A tryptophan, with its broad two-ring side chain, sits in a helix at this site on an ABM domain-containing protein. Other helical residues, a loop and a stretch of strand complete the surface, mixing hydrophobic side chains with charged ones.

The target's sequence is: MSNGPLTIIAITTAKPGKEAALGAAQEKLVTETLAEDGCLRYELHQSLDDGRVRIFVETWQSEVQWRAHMEGTAMQRFQASGVGDYFADFALHRLTKVAG

The starting design, a 94-residue minibinder, is: DEEIELEVDFIYHIFYMYILRFYRAKRRGDEEEARETADDLARFARKSRYIFNDARIEILVRGDDLYALVTFVSGAVVLVRLTPDGYEHVILRR

The two are predicted to dock like this:
């Protein structure tokens, strides 16, 4: 397992009509996550091609910190807020940087 | 078995939004939403095998409970009961 930075791309698609509710919860998650140990980058991007699609671009010091984030209080609050009712699709990619 | 337990824990946390949605639907008596949620989770698990080290994850509903049957590429098989408050698991094959 690499000891270098871990990049995460998380792609979310809202259910029709749930874009604002999902987005509000996602923005709160960003604010809380930026304060977490090992969080080097945590951004939420709005797709210009599909209004239902928002993408998290994240960098963590290592996979250990990212897994801690997934078990952490910010993520727990996000999940408990009911976002499961707002999304239609979710995809996740774990990446290591090869150039740049 | 430590590697199995760590990966099951990871699976649980990745699935948590679906787990919560399933049980909230069950509490409301909304069986259609519960079934749809289990189907959505199964679809997510199939298209996301790569983040679970290519493990095959089958989603099962037995009574009011949601389960994941996890088959690792090593051949290990684990049954996991998924709840909003945690999970329980049984190793069926090492």
């Amino acid at each position: 397992m690499s000891n270098g930075p871990l990049t995460i791309i998380a792609i979310t698609t809202a259910k029709p009509g749930k874009e604002a509710a999902l987005g509000a919860a996602q923005e709160k998650l960003v604010t809380e996550t930026l304060a977490e140990d090992g969080c080097l980058r945590y951004e939420l991007h709005q797709s210009l091609d599909d209004g239902r699609v928002r993408i998290f671009v994240e960098t963590w010091q290592s996979e250990v910190q990212w897994r801690a984030h997934m078990e952490g209080t910010a993520m727990q609050r996000f999940q408990a807020s009911g976002v499961g009712d707002y999304f239609a699709d979710f995809a996740l990619h774990r990446l290591t940087k090869v150039a740049g | 078995d430590e590697e199995i337990e760590l990966e099951v824990d990871f699976i649980y946390h990745i699935f948590y939004m679906y787990i919560l949605r399933f049980y909230r639907a069950k509490r409301r008596g909304d069986e259609e939403e519960a079934r749809e949620t289990a189907d959505d989770l199964a679809r997510f698990a199939r298209k996301s095998r790569y983040i679970f080290n290519d493990a095959r994850i089958e989603i099962l509903v037995r009574g009011d409970d949601l389960y994941a049957l996890v088959t690792f590429v090593s051949g290990a098989v684990v049954l996991v009961r998924l709840t909003p408050d945690g999970y329980e698991h049984v190793i069926l094959r090492r």

Every structure and binding outcome here is a computational prediction rather than a measurement.

The tryptophan is the target's Trp66. The binder's first helix lies against it and the target's Arg67, Glu71, Gln79 and Phe87, while the second helix meets the target strand from Asp89 to His93. Each round makes one replacement in the best design so far, called the reference.

In the first round, Tyr18Ser ranks lower than the starting design. The tyrosine, in the binder's first helix, rests against the target's Phe87. Serine is far shorter and probably cannot fill that space, but the variant has no reliably predicted placement on the target, so its contacts are unknown. Tyrosine stays.

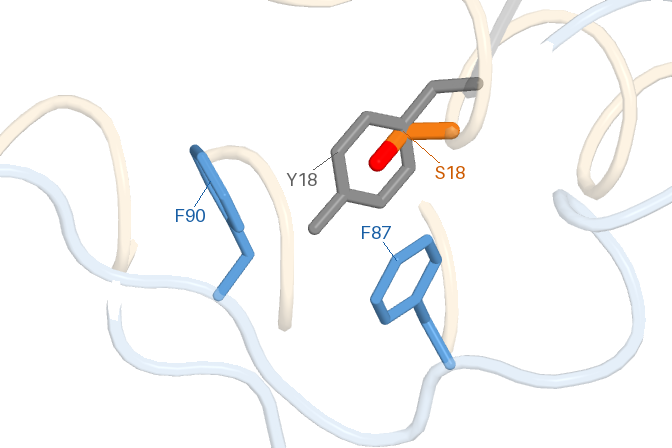
Tyr18Ser beside the target's Phe87 and Phe90, with the old side chain gray, the new one orange and target residues blue. Throughout, dashed lines are the polar contacts of just the one model drawn; the description keeps to bonds found in a majority of the models.

Ile51Ala is predicted to bind far better and becomes the reference. In the second helix, isoleucine presses on the target's Leu92, whereas alanine only grazes Trp66, Arg67, Leu92 and Arg94. The first helix changes partners too: binder Phe10 and Ile14 gain contact with target Met70, and Phe10 with Glu71, while binder Met17 and Tyr18 lose target Phe78 and Phe87, respectively. The branched isoleucine may have been propping the binder away from a better fit.

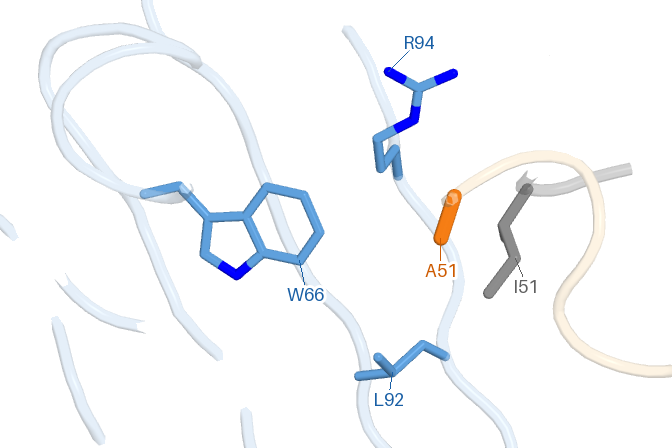
Ile51Ala with the target's Trp66, Leu92 and Arg94.

Asp9Arg is predicted to stabilize the complex. The aspartate, in the first helix, puts a negative charge close to the target's equally negative Glu71. Arginine forms a salt bridge with that glutamate, presumably turning repulsion into attraction. The replacement joins Ile51Ala in the reference.

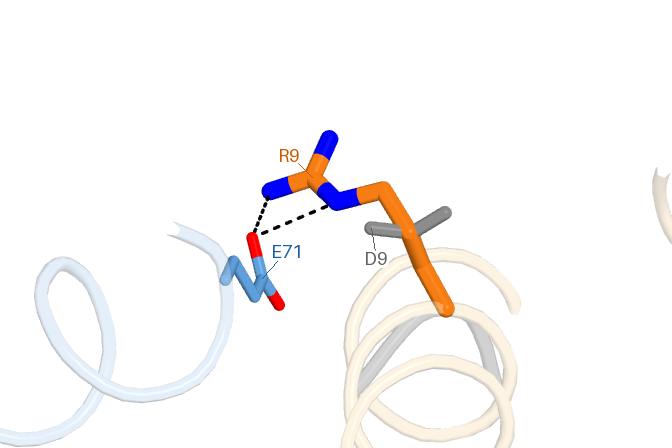
Asp9Arg next to the target's Glu71.

With Leu6Trp, the design ranks far lower. This first-helix leucine only brushes the target's Glu71. Tryptophan lies against target Arg67, and binder Arg9 adds packing with Glu71. These gains do not explain the drop, though the large ring may be awkward to accommodate. Leucine is retained.

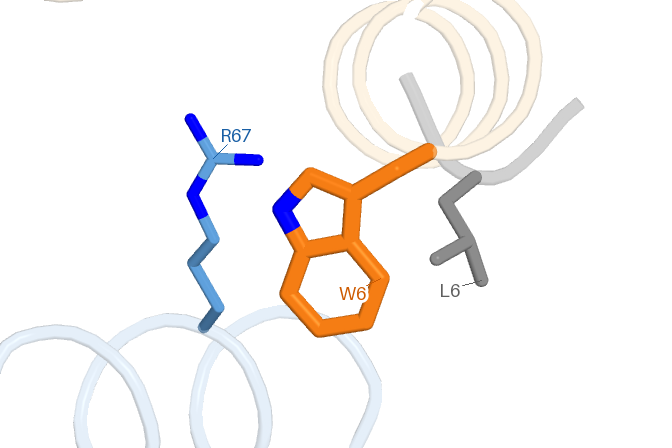
Leu6Trp and the target's Arg67.

Tyr50Gly is predicted to boost binding and is carried forward. In the starting design this second-helix tyrosine touches the target's Leu92 and His93, but going into this round its contact is a hydrogen bond from its own backbone to target Arg94. Glycine keeps that bond, which needs no side chain. The ring therefore looks dispensable, although the contacts do not show why removing it helps.

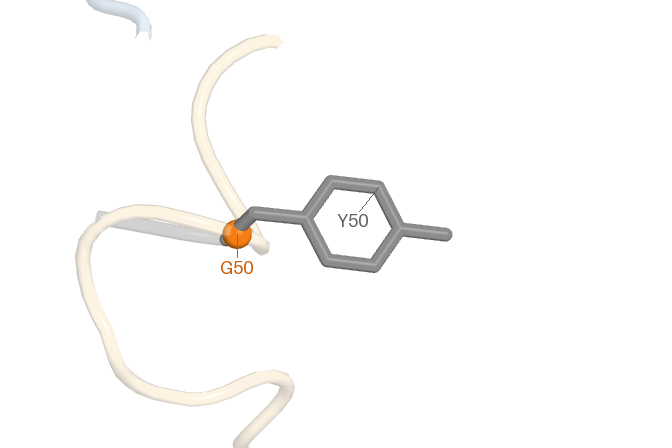
Tyr50Gly, with no target residue close enough to be drawn.

Next door, Ala51Gly is predicted to bind worse, so alanine remains. Both residues make only glancing contact with the target's Trp66, Arg67, Leu92 and Arg94, and the variant adds contact between binder Phe10 and target Glu71. The cost may lie within the binder: alanine favors a helix, and a second consecutive glycine could loosen this one.

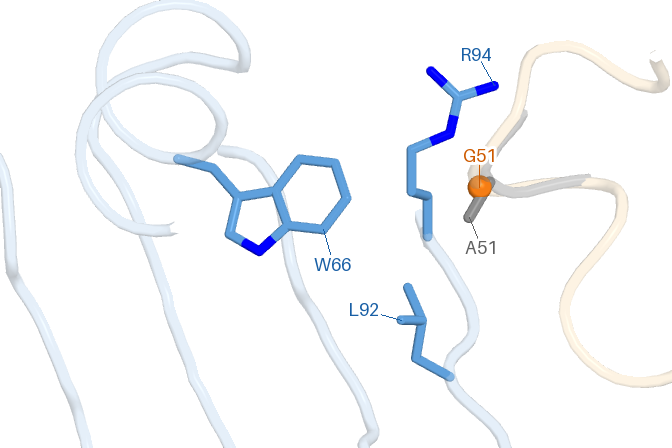
Ala51Gly among the target's Trp66, Leu92 and Arg94.

Met17Ile is predicted to diminish binding sharply. From the first helix, methionine reaches the target's Gln79, Val83, Gly84, Phe87 and Phe90. Isoleucine keeps all but Phe90, which binder Tyr18 now touches, and binder Tyr16 loses target Ala80. A long, flexible side chain seems to suit this hydrophobic patch better than a shorter, branched one. The reference keeps methionine.

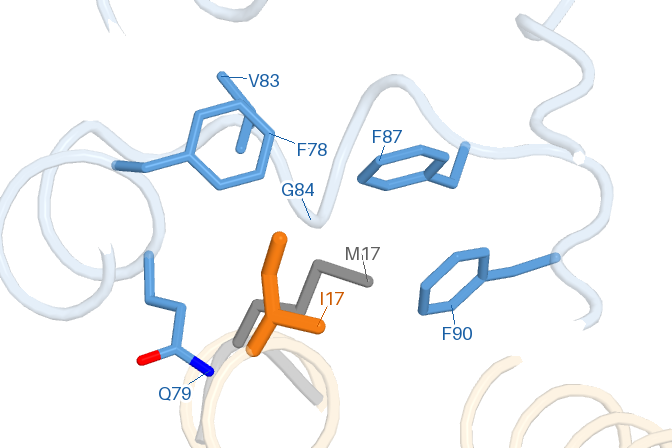
Met17Ile with the target's Phe78, Gln79, Val83, Gly84, Phe87 and Phe90.

Tyr16Gln ranks about level with the reference and is not adopted. The first-helix tyrosine lies against the target's Gln79 and Ala80. Glutamine keeps only Gln79, while the backbone of binder Met17 gains a hydrogen bond to that same residue. The changes may offset each other, and an aromatic ring appears optional here.

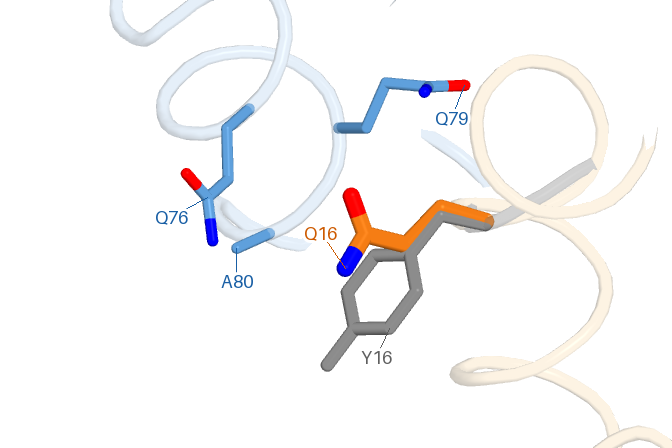
Tyr16Gln near the target's Gln76, Gln79 and Ala80.

Arg43Lys is predicted to destabilize the complex. In the second helix, arginine forms a salt bridge with the target's Asp89 and a hydrogen bond to the backbone of Ala88. Lysine carries the same charge but scarcely reaches either. Arginine's longer reach and forked, hydrogen-bonding tip probably matter, and it stays.

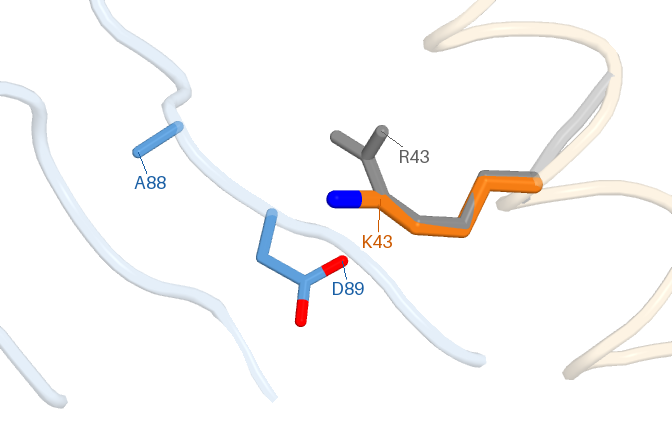
Arg43Lys beside the target's Ala88 and Asp89.

In the next round, Phe15Tyr ranks far lower and is set aside. The first-helix phenylalanine skims the target's Gln79, and tyrosine has no consistent target contact. Elsewhere, binder Met17 loses target Val83, binder Ser48 loses its packing with target Leu92, and binder Arg43 loses its bond to target Ala88. New contacts from binder Phe10 and Arg21 to target Glu71 and Phe87, respectively, do not compensate. Perhaps the added hydroxyl disturbs the binder's own packing.

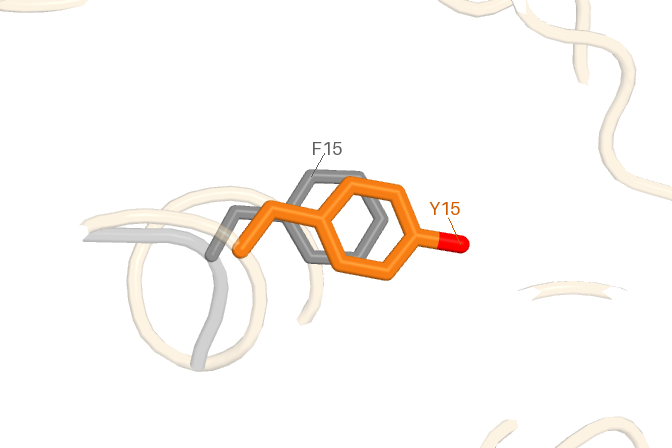
Phe15Tyr, with no target residue near enough to appear.

Phe44Ile is predicted to bind far worse. The second-helix phenylalanine spans Phe90, Ala91 and Leu92 on the target strand, whereas isoleucine reaches only Phe90. Binder Lys47 also loses target Ala91, although binder Arg9 adds packing with target Glu71. The broad ring apparently covers the strand in a way isoleucine cannot, and phenylalanine is kept.

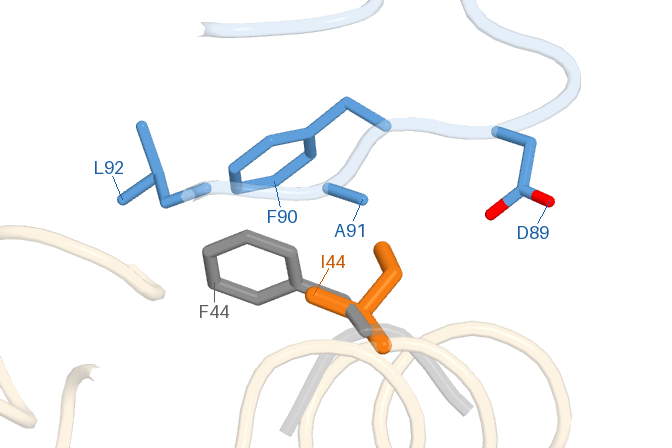
Phe44Ile along the target's Asp89, Phe90, Ala91 and Leu92.

Ser48Lys ranks far below the reference, which stays as it is. The serine, one turn further along the second helix, nestles against the target's Leu92 and hydrogen-bonds to its backbone. The lysine variant yields no dependable binding arrangement. A long, charged side chain plausibly has no room where helix and strand come so close.

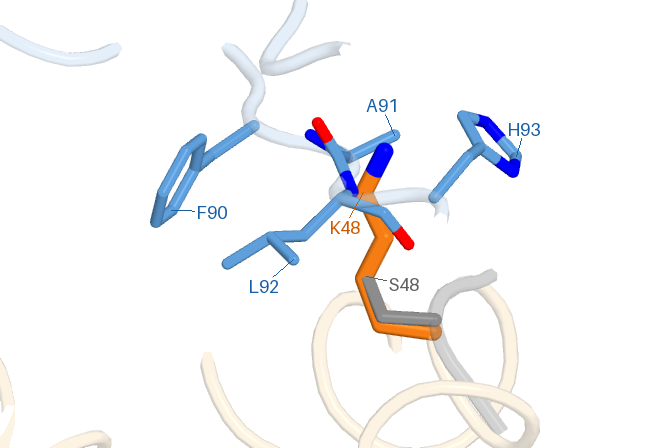
Ser48Lys laid onto the reference's pose, with the target's Phe90, Ala91, Leu92 and His93.

His13Asn leaves predicted binding essentially unchanged. At this first-helix position, either side chain rests on the target's Glu71 while the binder backbone hydrogen-bonds to target Gln79. The variant adds packing and a backbone hydrogen bond from binder Phe10 to Glu71, with no evident benefit. Histidine stays, though its ring seems unnecessary.

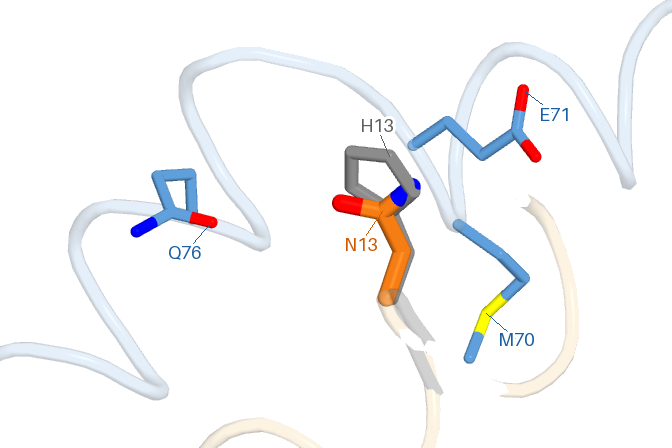
His13Asn with the target's Met70, Glu71 and Gln76.

Ser48Phe is predicted to destabilize the complex severely. Phenylalanine touches the target's Ala91 and Leu92 but cannot make serine's hydrogen bond to the Leu92 backbone. Binder Arg43 loses its links to target Ala88 and Asp89, and binder Met17 loses target Val83, even as binder Phe10 engages target Glu71. As with lysine, bulk and the missing hydroxyl are likely causes. Serine remains.

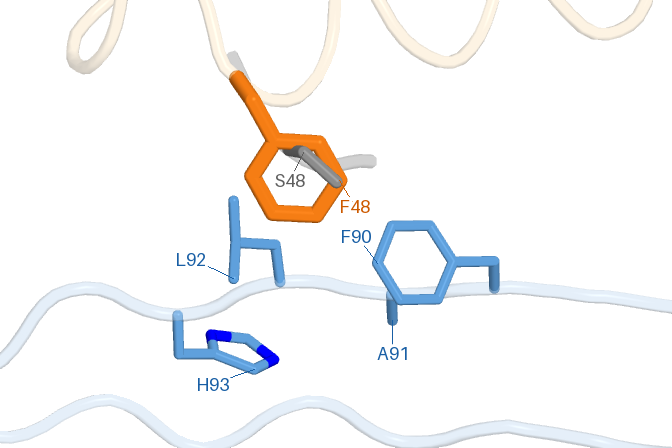
Ser48Phe facing the target's Phe90, Ala91, Leu92 and His93.

Ala51Thr ranks lower and is not kept. Threonine leans on the target's Trp66, which alanine only grazes, and binder Phe10 gains target Glu71. Back along the second helix, however, Arg43 loses target Ala88 and Asp89, and binder Phe44 loses target Leu92. Together with isoleucine and glycine, this suggests that position 51 favors a residue small enough to let the helix settle, yet able to keep it ordered.

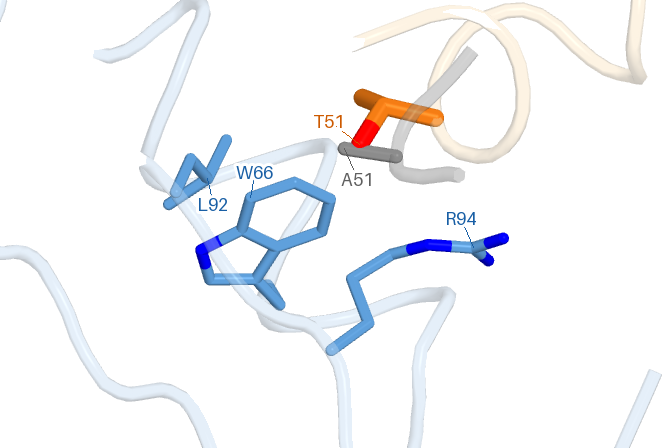
Ala51Thr beside the target's Trp66, Leu92 and Arg94.

Phe44Val is predicted to diminish binding. Like isoleucine, valine holds the target's Phe90 and gives up Ala91 and Leu92. Binder Met17 also loses Phe90, while binder Arg9 and Lys47 add packing with target Glu71 and Asp89, respectively. Both branched replacements point to the value of the ring, which stays, though the contacts leave unclear why valine costs less.

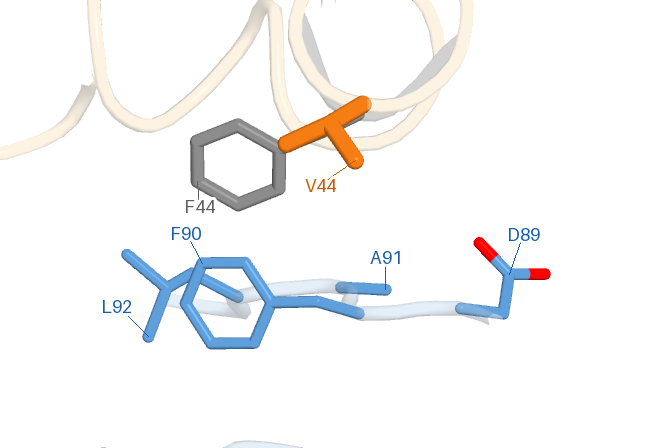
Phe44Val with the target's Asp89, Phe90, Ala91 and Leu92.

With Glu33Leu, the design ranks about the same, and the reference is unchanged. The second-helix glutamate sits near the target's Asp85, another negative charge. Leucine removes that pairing and lightly touches target Lys15, while binder Arg21 gains a hydrogen bond to the backbone of target Phe87. This repulsion may be too weak, or too well screened by water, to matter.

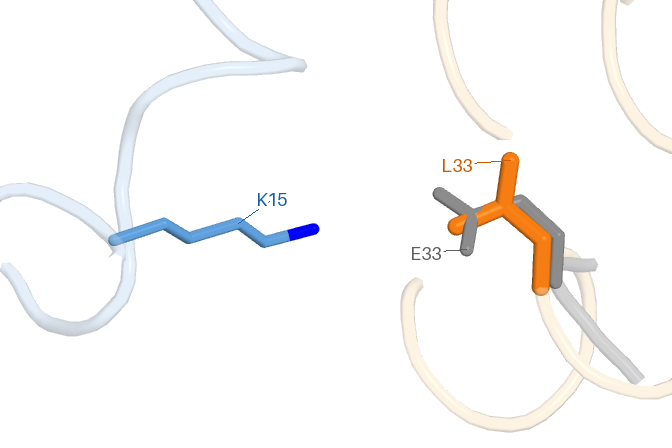
Glu33Leu near the target's Lys15.

Tyr18Lys is predicted to bind far worse and is dropped. In the current reference, the tyrosine makes only faint contact with the target's Phe90, yet the lysine variant, like the serine one, cannot be placed reliably on the target. So light a contact hardly explains the result. The ring may instead support the binder's own structure behind the interface.

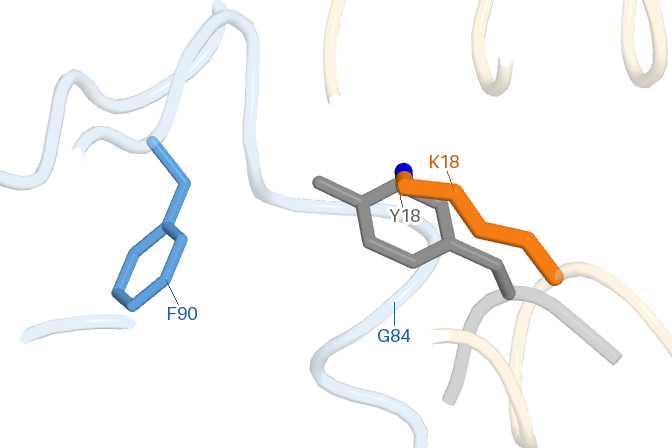
Tyr18Lys with the target's Gly84 and Phe90.

The best design of the series is Asp9Arg/Tyr50Gly/Ile51Ala, which ranks far higher than the start and has a confidently predicted interface.

Its sequence is: DEEIELEVRFIYHIFYMYILRFYRAKRRGDEEEARETADDLARFARKSRGAFNDARIEILVRGDDLYALVTFVSGAVVLVRLTPDGYEHVILRR

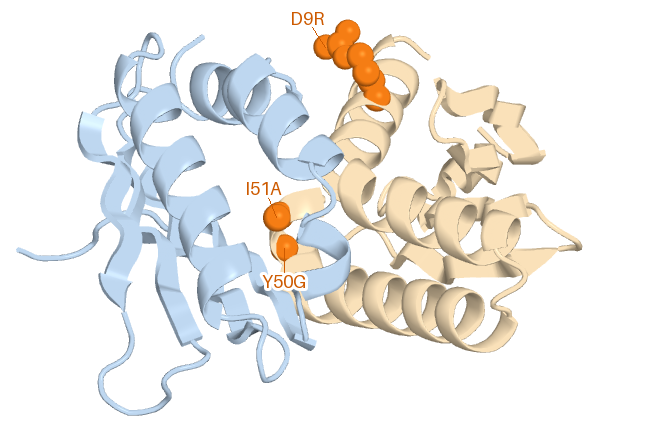
The whole final complex, with the target pale blue, the binder pale orange and the Asp9Arg/Tyr50Gly/Ile51Ala positions as orange spheres.

For this target, the predictions favor two helices with well-fitted hydrophobic side chains. On the first, Phe10 covers the target's Trp66, Arg67 and Met70, binder Ile14 joins it on Met70, and a flexible methionine at 17 reaches target Val83, Phe87 and Phe90. On the second, they favor an aromatic ring at 44 across the target strand, a small serine at 48 bonding to the backbone of target Leu92, glycine over tyrosine at 50, and alanine at 51.

Around that core, the favored design pairs opposite charges: binder Glu7 with target Arg67, binder Arg9 with target Glu71, binder Arg24 with target Asp85, and binder Arg43 and Lys47 with target Asp89. Binder positions 13, 16 and 33 each tolerate the one alternative tried.

The predictions argue against aspartate at 9, lysine at 43, bulk at 6 or 48, glycine at 51, and side chains that branch close to the backbone at 17, 44 or 51. They also favor keeping the binder's Phe15 and Tyr18, even though both hardly touch the target.